# A minibinder for ribosomal-protein-alanine N-acetyltransferase

The target was ribosomal-protein-alanine N-acetyltransferase from the Terrabacteria group.

Target sequence: MSYKFEKMTQKEAEEIAYGWHYDGEYAFYNMEADKEDLAEFLDPQFRGETVFTALKEEAVAGFFSISRSDDGVCEIGLGMRPDLTGNGKGTDFLKDGLSFVINQFKPNKITLSVAAFNQRAIKVYMKNGFTAIDKFMQDTNGGTYEFLRMEYNVE

Starting binder: MEMFDRMPPRDQELFLRVLRKGRELIENGGTPEEFEEVAIQLKVLERFYERYNLGPDGYHRPWRNI

In silico complex, binder last:
Amino acid sequence: MSYKFEKMTQKEAEEIAYGWHYDGEYAFYNMEADKEDLAEFLDPQFRGETVFTALKEEAVAGFFSISRSDDGVCEIGLGMRPDLTGNGKGTDFLKDGLSFVINQFKPNKITLSVAAFNQRAIKVYMKNGFTAIDKFMQDTNGGTYEFLRMEYNVE
Amino acid sequence: MEMFDRMPPRDQELFLRVLRKGRELIENGGTPEEFEEVAIQLKVLERFYERYNLGPDGYHRPWRNI
Repeated sequence: MSYKFEKMTQKEAEEIAYGWHYDGEYAFYNMEADKEDLAEFLDPQFRGETVFTALKEEAVAGFFSISRSDDGVCEIGLGMRPDLTGNGKGTDFLKDGLSFVINQFKPNKITLSVAAFNQRAIKVYMKNGFTAIDKFMQDTNGGTYEFLRMEYNVE
Repeated sequence: MEMFDRMPPRDQELFLRVLRKGRELIENGGTPEEFEEVAIQLKVLERFYERYNLGPDGYHRPWRNI
């Protein structure tokens, strides 16, 4: 069964922002870990049309965020419900999300920036056609963290 | 100002709304929590500007967990 994507509703945003808590070092990905990201995510005007809920069998399973630039590049973010992470479900989620982005926005390239410590996610991205292109430091989550920038060429 | 002029119209409108809210708090009084909310919202708008205008050097959402 494939994932369906819809514009995120306020109820879904609140469920995710306040209800999704990851274990151990992955608590980095709690929306509450960065007050500016939390504020952006919770306010429908700041969130805008950039965030989509991923449903599986009518249950919220994840989300995708899309930031478009004028050069045909889409930068994506994505997250699965905590109980679904680390269970081999990331590949199908990523494949369905990429298909959605490609069909909706017709980009020539898709990028993402992932925290360097998240080797689990990096392995999934590399297995599915992403390649590393750069590293950078970014202030977020009350600290400064190393990120790996990755790209996927749409052919 | 240059930051404002380099934002898309939607973000410009949000920026003006946040500034108006801050002005009202100054003029009419506000709680520390209300002022902090405005400060957080201004920081979000700064991140929007960076994302829109600075490309690789801008702010990149850390929302990547699978």

All structures and binding effects described here were inferred by computation, not observed in experiments.

## The C-terminal loop and the third helix

Design 1 carried Phe48Lys + His60Pro + Arg64Asn. In the third helix, Phe48 had rested on the target's Glu40 and Phe46. In the C-terminal loop, His60 had lain against the target's Glu75, Ser113 and Phe136, while Arg64 paired with Glu75. The replacements likely disfavored complex formation. Lys48 formed a salt bridge with the target's Glu40 and Asn64 bonded to target backbone, but Pro60 only grazed Glu75, and the binder's Tyr59 lost contacts. Proline, which cannot donate a hydrogen bond, may have loosened the loop.

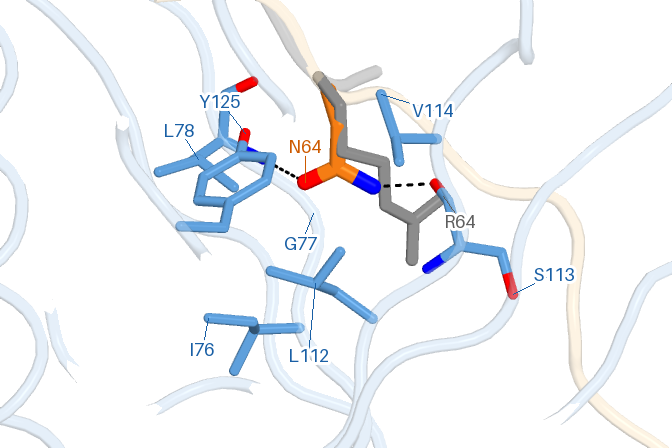
Arg64Asn near the target's Leu78, Ser113 and Val114, with the old side chain gray, the new one orange and target residues blue. Each close-up shows one of several predicted models, with close polar atoms joined by dashes; the discussion ignores those that don't recur across predictions.

Design 2 carried Val44Thr + Leu45Ile + Arg64Leu. Val44 had sat against the target's Glu36, Glu40 and Phe46, Leu45 had no steady partner, and Arg64 had bonded to the backbone of target residues Ile76 and Ser113. The predicted effect on binding was a large reduction. Thr44 bonded to the target's Glu36 backbone and Ile45 reached Phe46. Leu64 fitted among the target's Leu78, Val114 and Tyr125, but its side chain could form no hydrogen bonds, which possibly contributed.

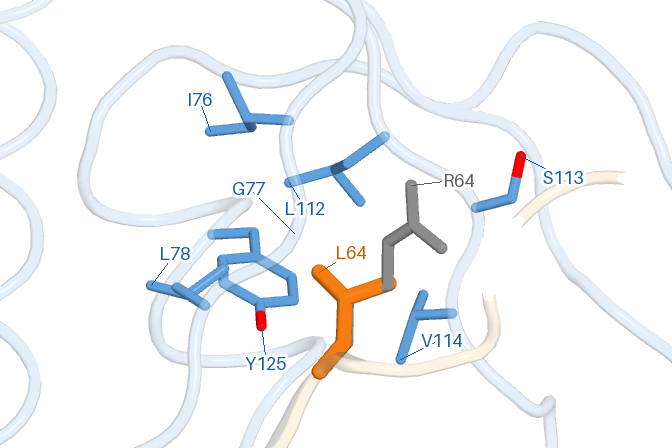
Arg64Leu among the target's Leu78, Leu112, Val114 and Tyr125.

Design 3 changed the loop by His60Arg + Arg61Tyr. His60 had hydrogen-bonded to the target's Glu75, and Arg61 to Thr50, besides pairing with Glu40. What followed in the prediction was severe impairment of binding. The binder could not be placed reliably, leaving the cause unclear.

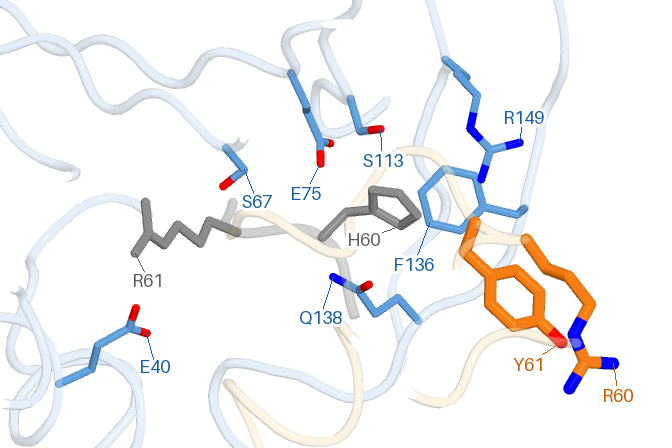
His60Arg + Arg61Tyr laid onto the earlier design's pose, near the target's Glu40, Glu75 and Phe136.

## The helical face and the tail

Design 4 carried Arg10Leu + Gln41Tyr. Arg10, in the second helix, had bonded to the backbone of the target's Gln45, and Gln41 had touched Phe46. The complex was predicted to bind far less tightly than the starting one. No dependable pose emerged to show why.

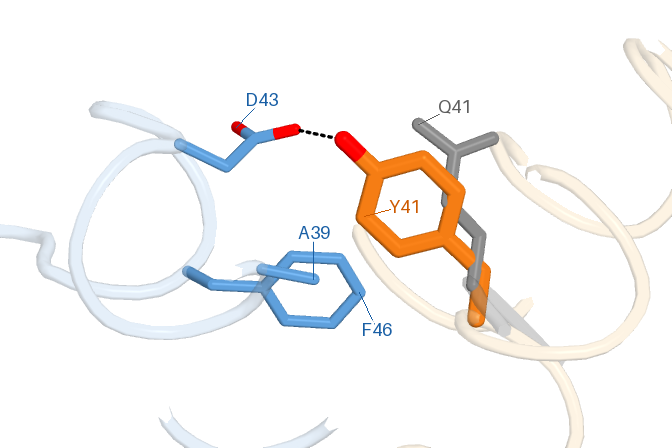
Gln41Tyr beside the target's Ala39, Asp43 and Phe46.

Design 5 carried Arg10Gln + Trp63Arg + Arg64Asn. Arg10 and Arg64 had bonded to target backbone, and Trp63 had nestled among the target's Met31, Phe41 and Phe63. Modelled association seemed to deteriorate. Gln10 found no steady partner, and Asn64 bonded to the target's Ser113 backbone. Arg63 paired with the target's Asp37 but left both phenylalanines, suggesting that a salt bridge was a poor exchange for aromatic packing.

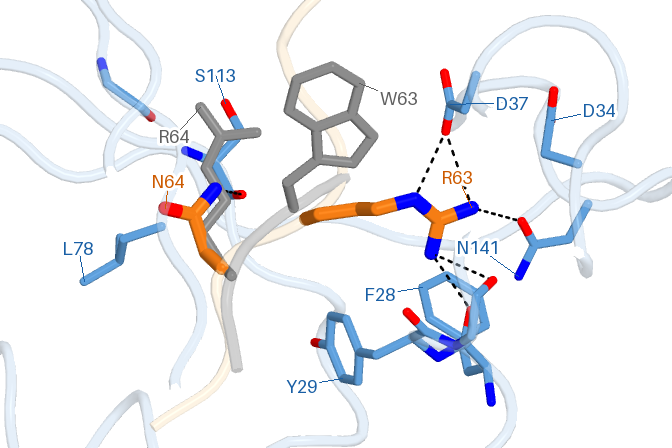
Trp63Arg + Arg64Asn near the target's Tyr29, Asp37, Leu78 and Ser113.

Design 6 carried Arg47Leu + Arg64His. Arg47 had formed salt bridges with the target's Asp34, Glu36 and Asp37, and Arg64 with Glu75. In predicted binding, the pair made the binder far inferior to the best design so far. No pose was trustworthy, but leucine could not have balanced the acidic cluster around position 47.

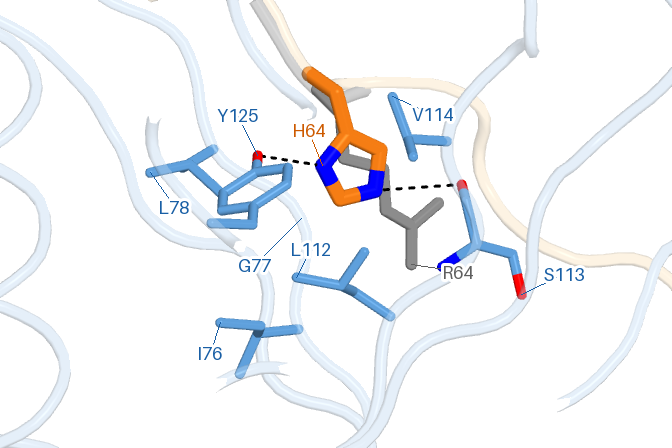
Arg64His near the target's Ile76, Leu78, Ser113 and Tyr125.

## Around the target's Glu40 and Phe46

Design 7 carried Arg51Gln + Gly58Phe + Asn65Gly. Arg51 had paired with the target's Glu40, Gly58 had brushed Gln138, and Asn65 had met Tyr22, Tyr29 and Arg120. These replacements likely disfavored complex formation strongly, and the binder's placement was uncertain. Removing a charge and moving a glycine within the loop, which alters where it can bend, were both plausible costs.

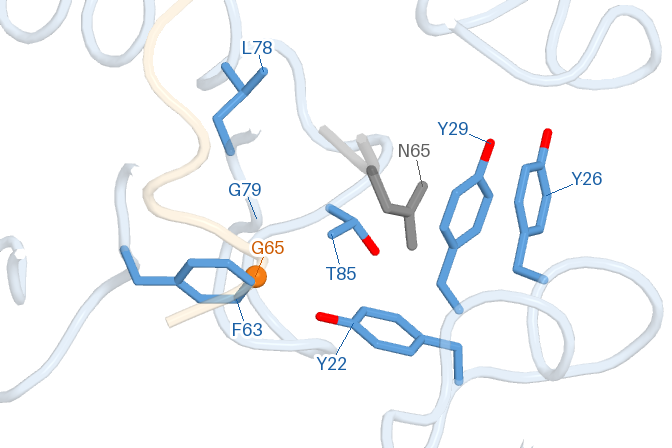
Asn65Gly laid onto the earlier design's pose, near the target's Tyr22, Tyr29 and Leu78.

Design 8 carried Ile40Val + Leu45Tyr + Phe48Trp, all in the third helix. Ile40 had leaned on the target's Lys35 and Glu36, and Phe48 on Glu40 and Phe46; Leu45 had no regular contact. The computed effect on binding was a large reduction. The larger rings may have crowded the helix face, though no reliable pose was available to confirm this.

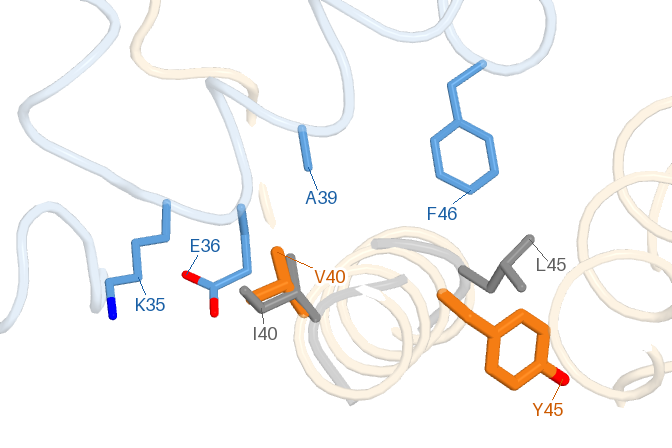
Ile40Val + Leu45Tyr near the target's Lys35, Glu36 and Phe46.

Design 9 changed the binder by Val18Met + Pro56Gln. Val18 had skimmed the target's Phe46, and the backbone of Pro56 had bonded to Arg149. The predicted result was impaired binding. The binder shifted: Met18 found no partner, Gln56 only brushed the target's Ser67 to Ser69 and Glu75, and the binder's Leu14 left Gln45 and Phe46. Proline's rigidity may have helped position the loop.

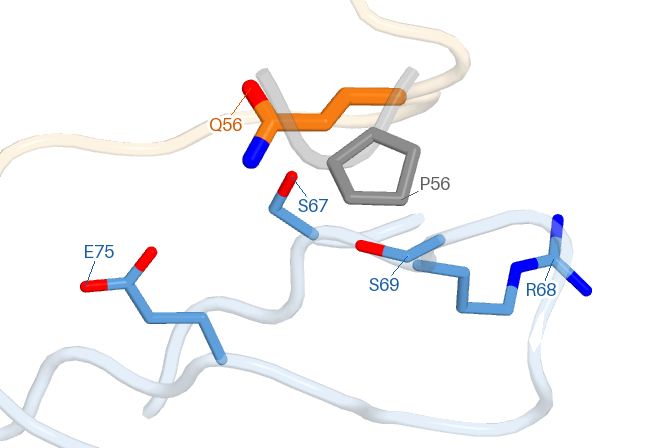
Pro56Gln near the target's Ser67, Arg68 and Ser69, with the old binder laid onto the new pose.

Design 10 carried Ile40Met + Arg51Lys + Arg64Lys. Ile40 had touched the target's Lys35 and Glu36, while the arginines had paired with Glu40 and Glu75, respectively. The complex was expected to bind far less tightly than the best design so far, still the starting binder. Preserving charge was apparently insufficient, but without a credible pose the loss could not be traced.

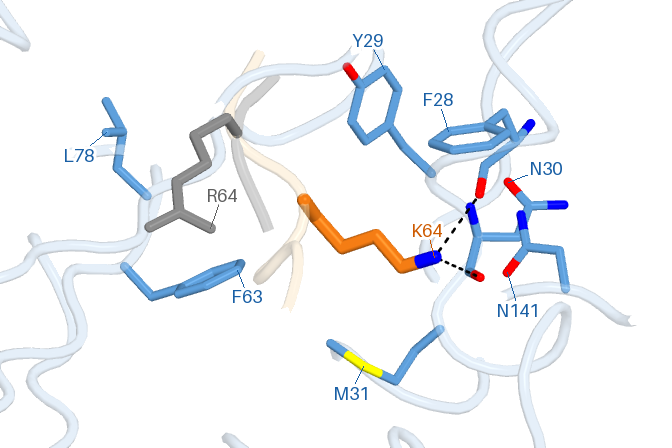
Arg64Lys near the target's Phe28, Tyr29, Met31 and Leu78.

Design 11 carried Gln41Tyr + Phe48Arg + Arg64Asn. Gln41 and Phe48 had both touched the target's Phe46, and Arg64 had reached Glu75. Modelled association seemed to improve, and all three replacements were carried forward. Tyr41 covered the target's Ala39 and Phe46 and hydrogen-bonded to Asp43. Arg48 paired with the target's Glu40 and bonded to the Phe46 backbone, while Asn64 bonded to Tyr125 and the Ser113 backbone. The added polar bonds on the helix plausibly helped. Tyr41 and Asn64 had each appeared in poorer designs, so their value apparently depended on the accompanying replacements.

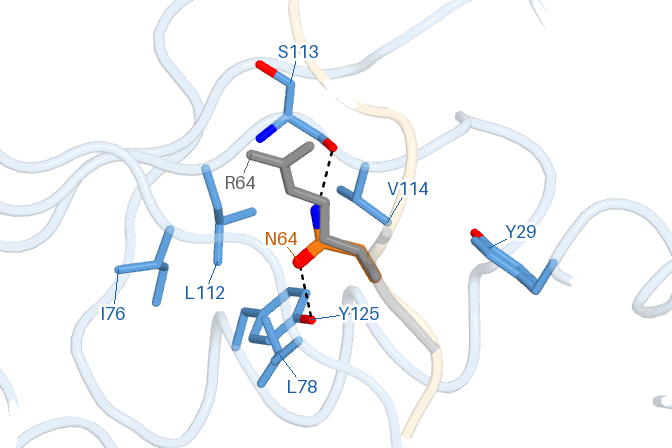
Arg64Asn among the target's Tyr29, Leu78, Ser113 and Tyr125.

Design 12 added Tyr41Met + Asn65Lys to design 11. Tyr41 had bonded to the target's Asp43, and Asn65 to Asn118 and Arg120. Predicted binding was on par with the best design so far, and neither replacement was kept. Met41 still covered the target's Ala39 and Phe46. Lys65 added contacts with the target's Tyr26 and Thr85 but approached the like-charged Arg120. Extra packing may have offset the lost hydrogen bonds.

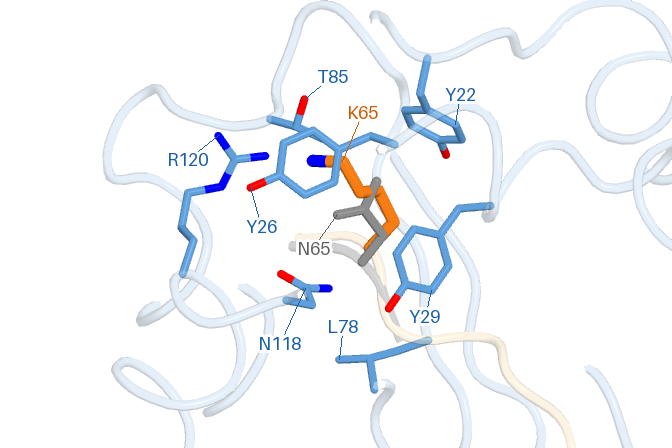
Asn65Lys among the target's Tyr22, Tyr26, Tyr29 and Arg120.

## Along the target's acidic surface

Design 13 carried Lys43Arg + Arg47Glu + Arg51Leu. Lys43 had lain against the target's Glu36, Arg47 had engaged Asp34, Glu36 and Asp37, and Arg51 now only grazed Ser67. The replacements likely disfavored complex formation strongly. No convincing pose was found, but Glu47 would have brought a negative charge to an already negative patch.

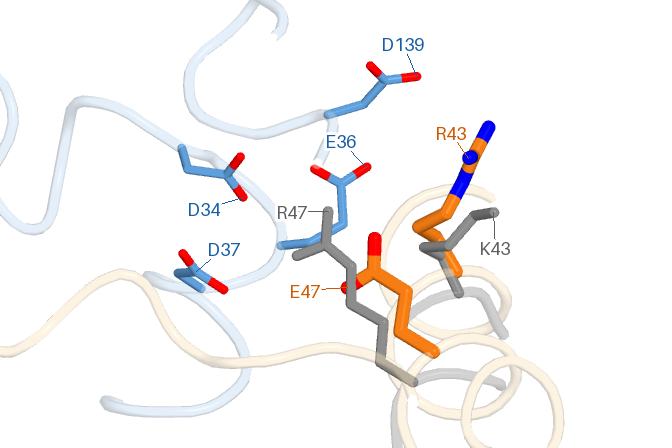
Lys43Arg + Arg47Glu near the target's Asp34, Glu36 and Asp37.

Design 14 carried Leu45Ala + Arg47Ala + Tyr59Trp. Leu45 had by now reached the target's Phe46, Arg47 had held the acidic cluster, and Tyr59 had hydrogen-bonded to Asp37 and Thr140. The predicted effect on binding was a large reduction, with no reliable placement. As in designs 6 and 13, losing Arg47 was a reasonable suspect, although losing the tyrosine hydroxyl could also have mattered.

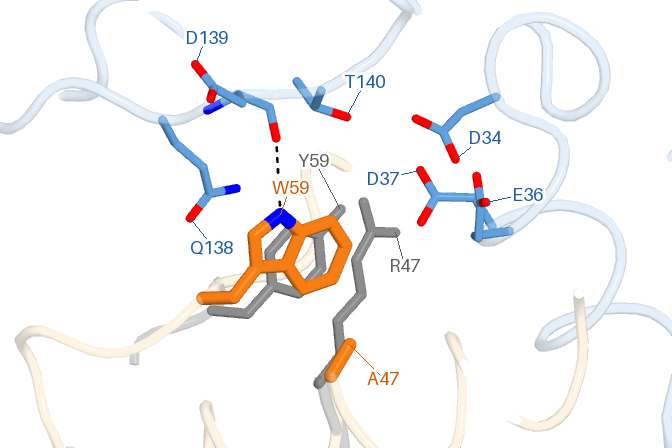
Arg47Ala + Tyr59Trp near the target's Asp34, Asp37, Gln138 and Thr140.

Design 15 trimmed the binder by Val18Ala + Ile40Val + Tyr41Ala. Val18 had brushed the target's Phe46, Ile40 had met Lys35 and Glu36, and Tyr41 had covered Ala39, Asp43 and Phe46. What followed was a computed impairment of binding. Val40 kept its partners, but neither alanine held a contact, and the binder's Arg47 lost its bridge to the target's Glu36. Since methionine had been tolerated at position 41, side-chain bulk probably mattered there.

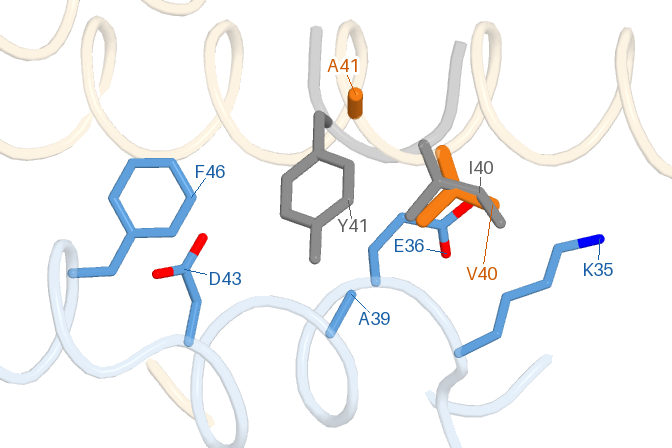
Ile40Val + Tyr41Ala near the target's Lys35, Glu36, Asp43 and Phe46.

Design 16 carried Glu37Arg + His60Arg + Arg61Tyr. The binder's Glu37 had no steady partner, His60 had bonded to the target's Glu75, and Arg61 had paired with Glu40. The complex was predicted to bind more tightly than design 11, and all three replacements were retained. Arg60 formed a salt bridge with the target's Glu75, despite the nearby positive Arg149. Tyr61 lay against the target's Asp37 and bonded to Glu40, while Arg37 made no lasting contact.

The same loop pair had fared very poorly in design 3. One possible explanation was that Asn64 had since freed the target's Glu75 for Arg60, while Arg48 had taken over pairing with Glu40. Arg37 may also have suited the acidic surface from a distance.

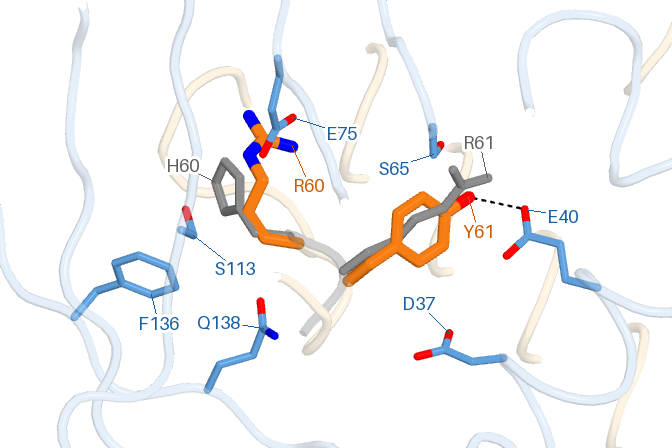
His60Arg + Arg61Tyr near the target's Asp37, Glu40, Glu75 and Phe136.

## The edges of the interface and the tail

Design 17 added Arg48His + Pro56Tyr to design 16. Arg48 had engaged the target's Glu40 and Phe46, and the Pro56 backbone had bonded to Arg149. Modelled association seemed to deteriorate. His48 offered the target's Glu40 a hydrogen bond in place of a salt bridge, and Tyr56 settled against Ser67 to Ser69. The binder's Tyr59 left the target's Asp37, and Arg47 left Asp34. As in design 9, replacing proline may have displaced the loop.

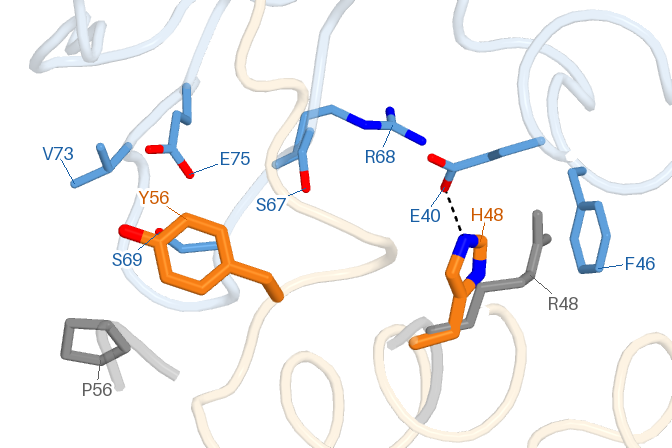
Arg48His + Pro56Tyr near the target's Glu40, Phe46 and Ser67 to Ser69, with the old binder laid onto the new pose.

Design 18 carried Glu36Arg + Asn64Gln. The binder's Glu36 had paired with the target's Lys35, and Asn64 had bonded to the backbone of Leu78 and Ser113. In predicted binding, the pair made the binder far inferior to the best design so far. Gln64 remained well connected, bonding to the target's Ile76 backbone and Tyr125, whereas Arg36 had no steady partner. Reversing the charge opposite the target's Lys35 was the more evident liability, though it was not tested alone.

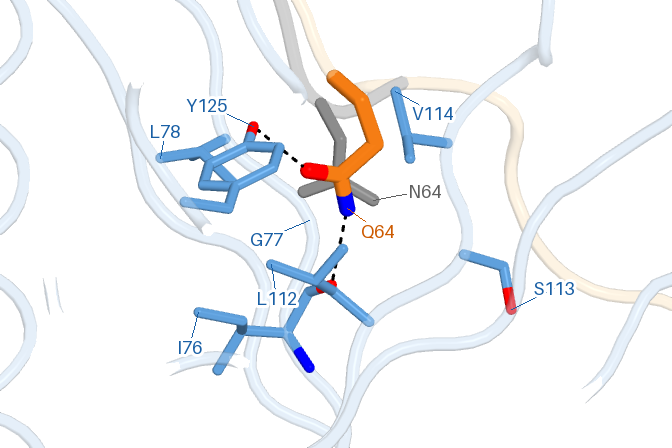
Asn64Gln among the target's Ile76, Leu78, Ser113 and Tyr125.

Design 19 carried Arg10Leu + Phe15Met, both in the second helix, where neither old residue held a steady target contact in design 16. The replacements likely favored complex formation and were kept. Leu10 rested on the target's Gln45, Met15 made no regular contact, and the binder's Tyr61 reached the target's Ser65 and Ser67. Unlike in design 4, Arg10 had no hydrogen bond left to lose, which may have made leucine a useful exchange.

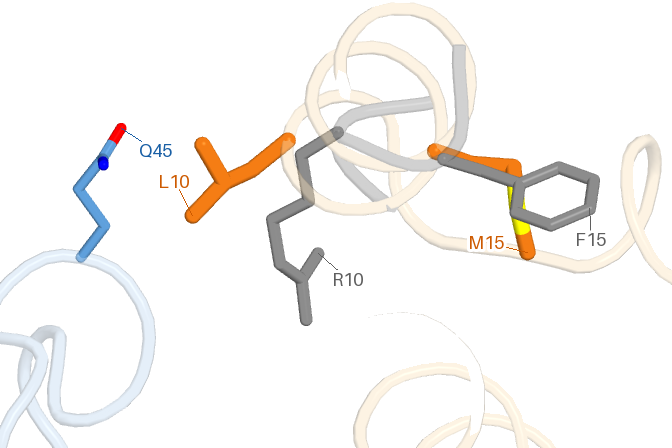
Arg10Leu + Phe15Met near the target's Gln45.

## What this target wants from a binder

Design 19 was the best overall, with a confidently modelled interface and predicted binding far better than at the start. It combined Arg10Leu + Phe15Met + Glu37Arg + Gln41Tyr + Phe48Arg + His60Arg + Arg61Tyr + Arg64Asn.

Final binder: MEMFDRMPPLDQELMLRVLRKGRELIENGGTPEEFERVAIYLKVLERRYERYNLGPDGYRYPWNNI

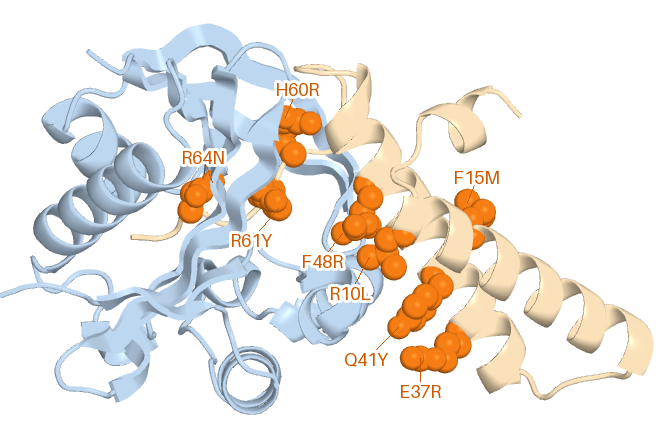
The final complex, with the target pale blue, the binder pale orange and side chains that differ from the start as orange spheres.

On the helices, the predictions favored charges complementary to the target: Arg47 facing its Asp34, Glu36 and Asp37, Arg48 and Arg51 facing its Glu40, and the binder's Glu36 facing its Lys35. They also favored covering the target's Gln45 and Phe46 with nonpolar side chains, here Leu10, Leu14, Val44, Leu45 and a bulky residue at position 41.

In the loop, they favored a rigid Pro56, Tyr59 bonding to the target's Asp37 and Thr140, Arg60 pairing with its Glu75, and aromatic rings at positions 61 and 63. A compact, polar Asn64 suited the target's backbone at Ile76, Leu78 and Ser113. The terminal Ile66, never replaced, occupied a hydrophobic pocket lined by the target's Leu78, Met80, Phe93 and Val124.

The predictions disfavored designs that removed Arg47, reversed the charge at binder position 36, shrank position 41 to alanine, or replaced Pro56 or Trp63. Every replacement was made alongside others, so these assignments remained inferences, and several replacements found in poor designs were favored in a different combination.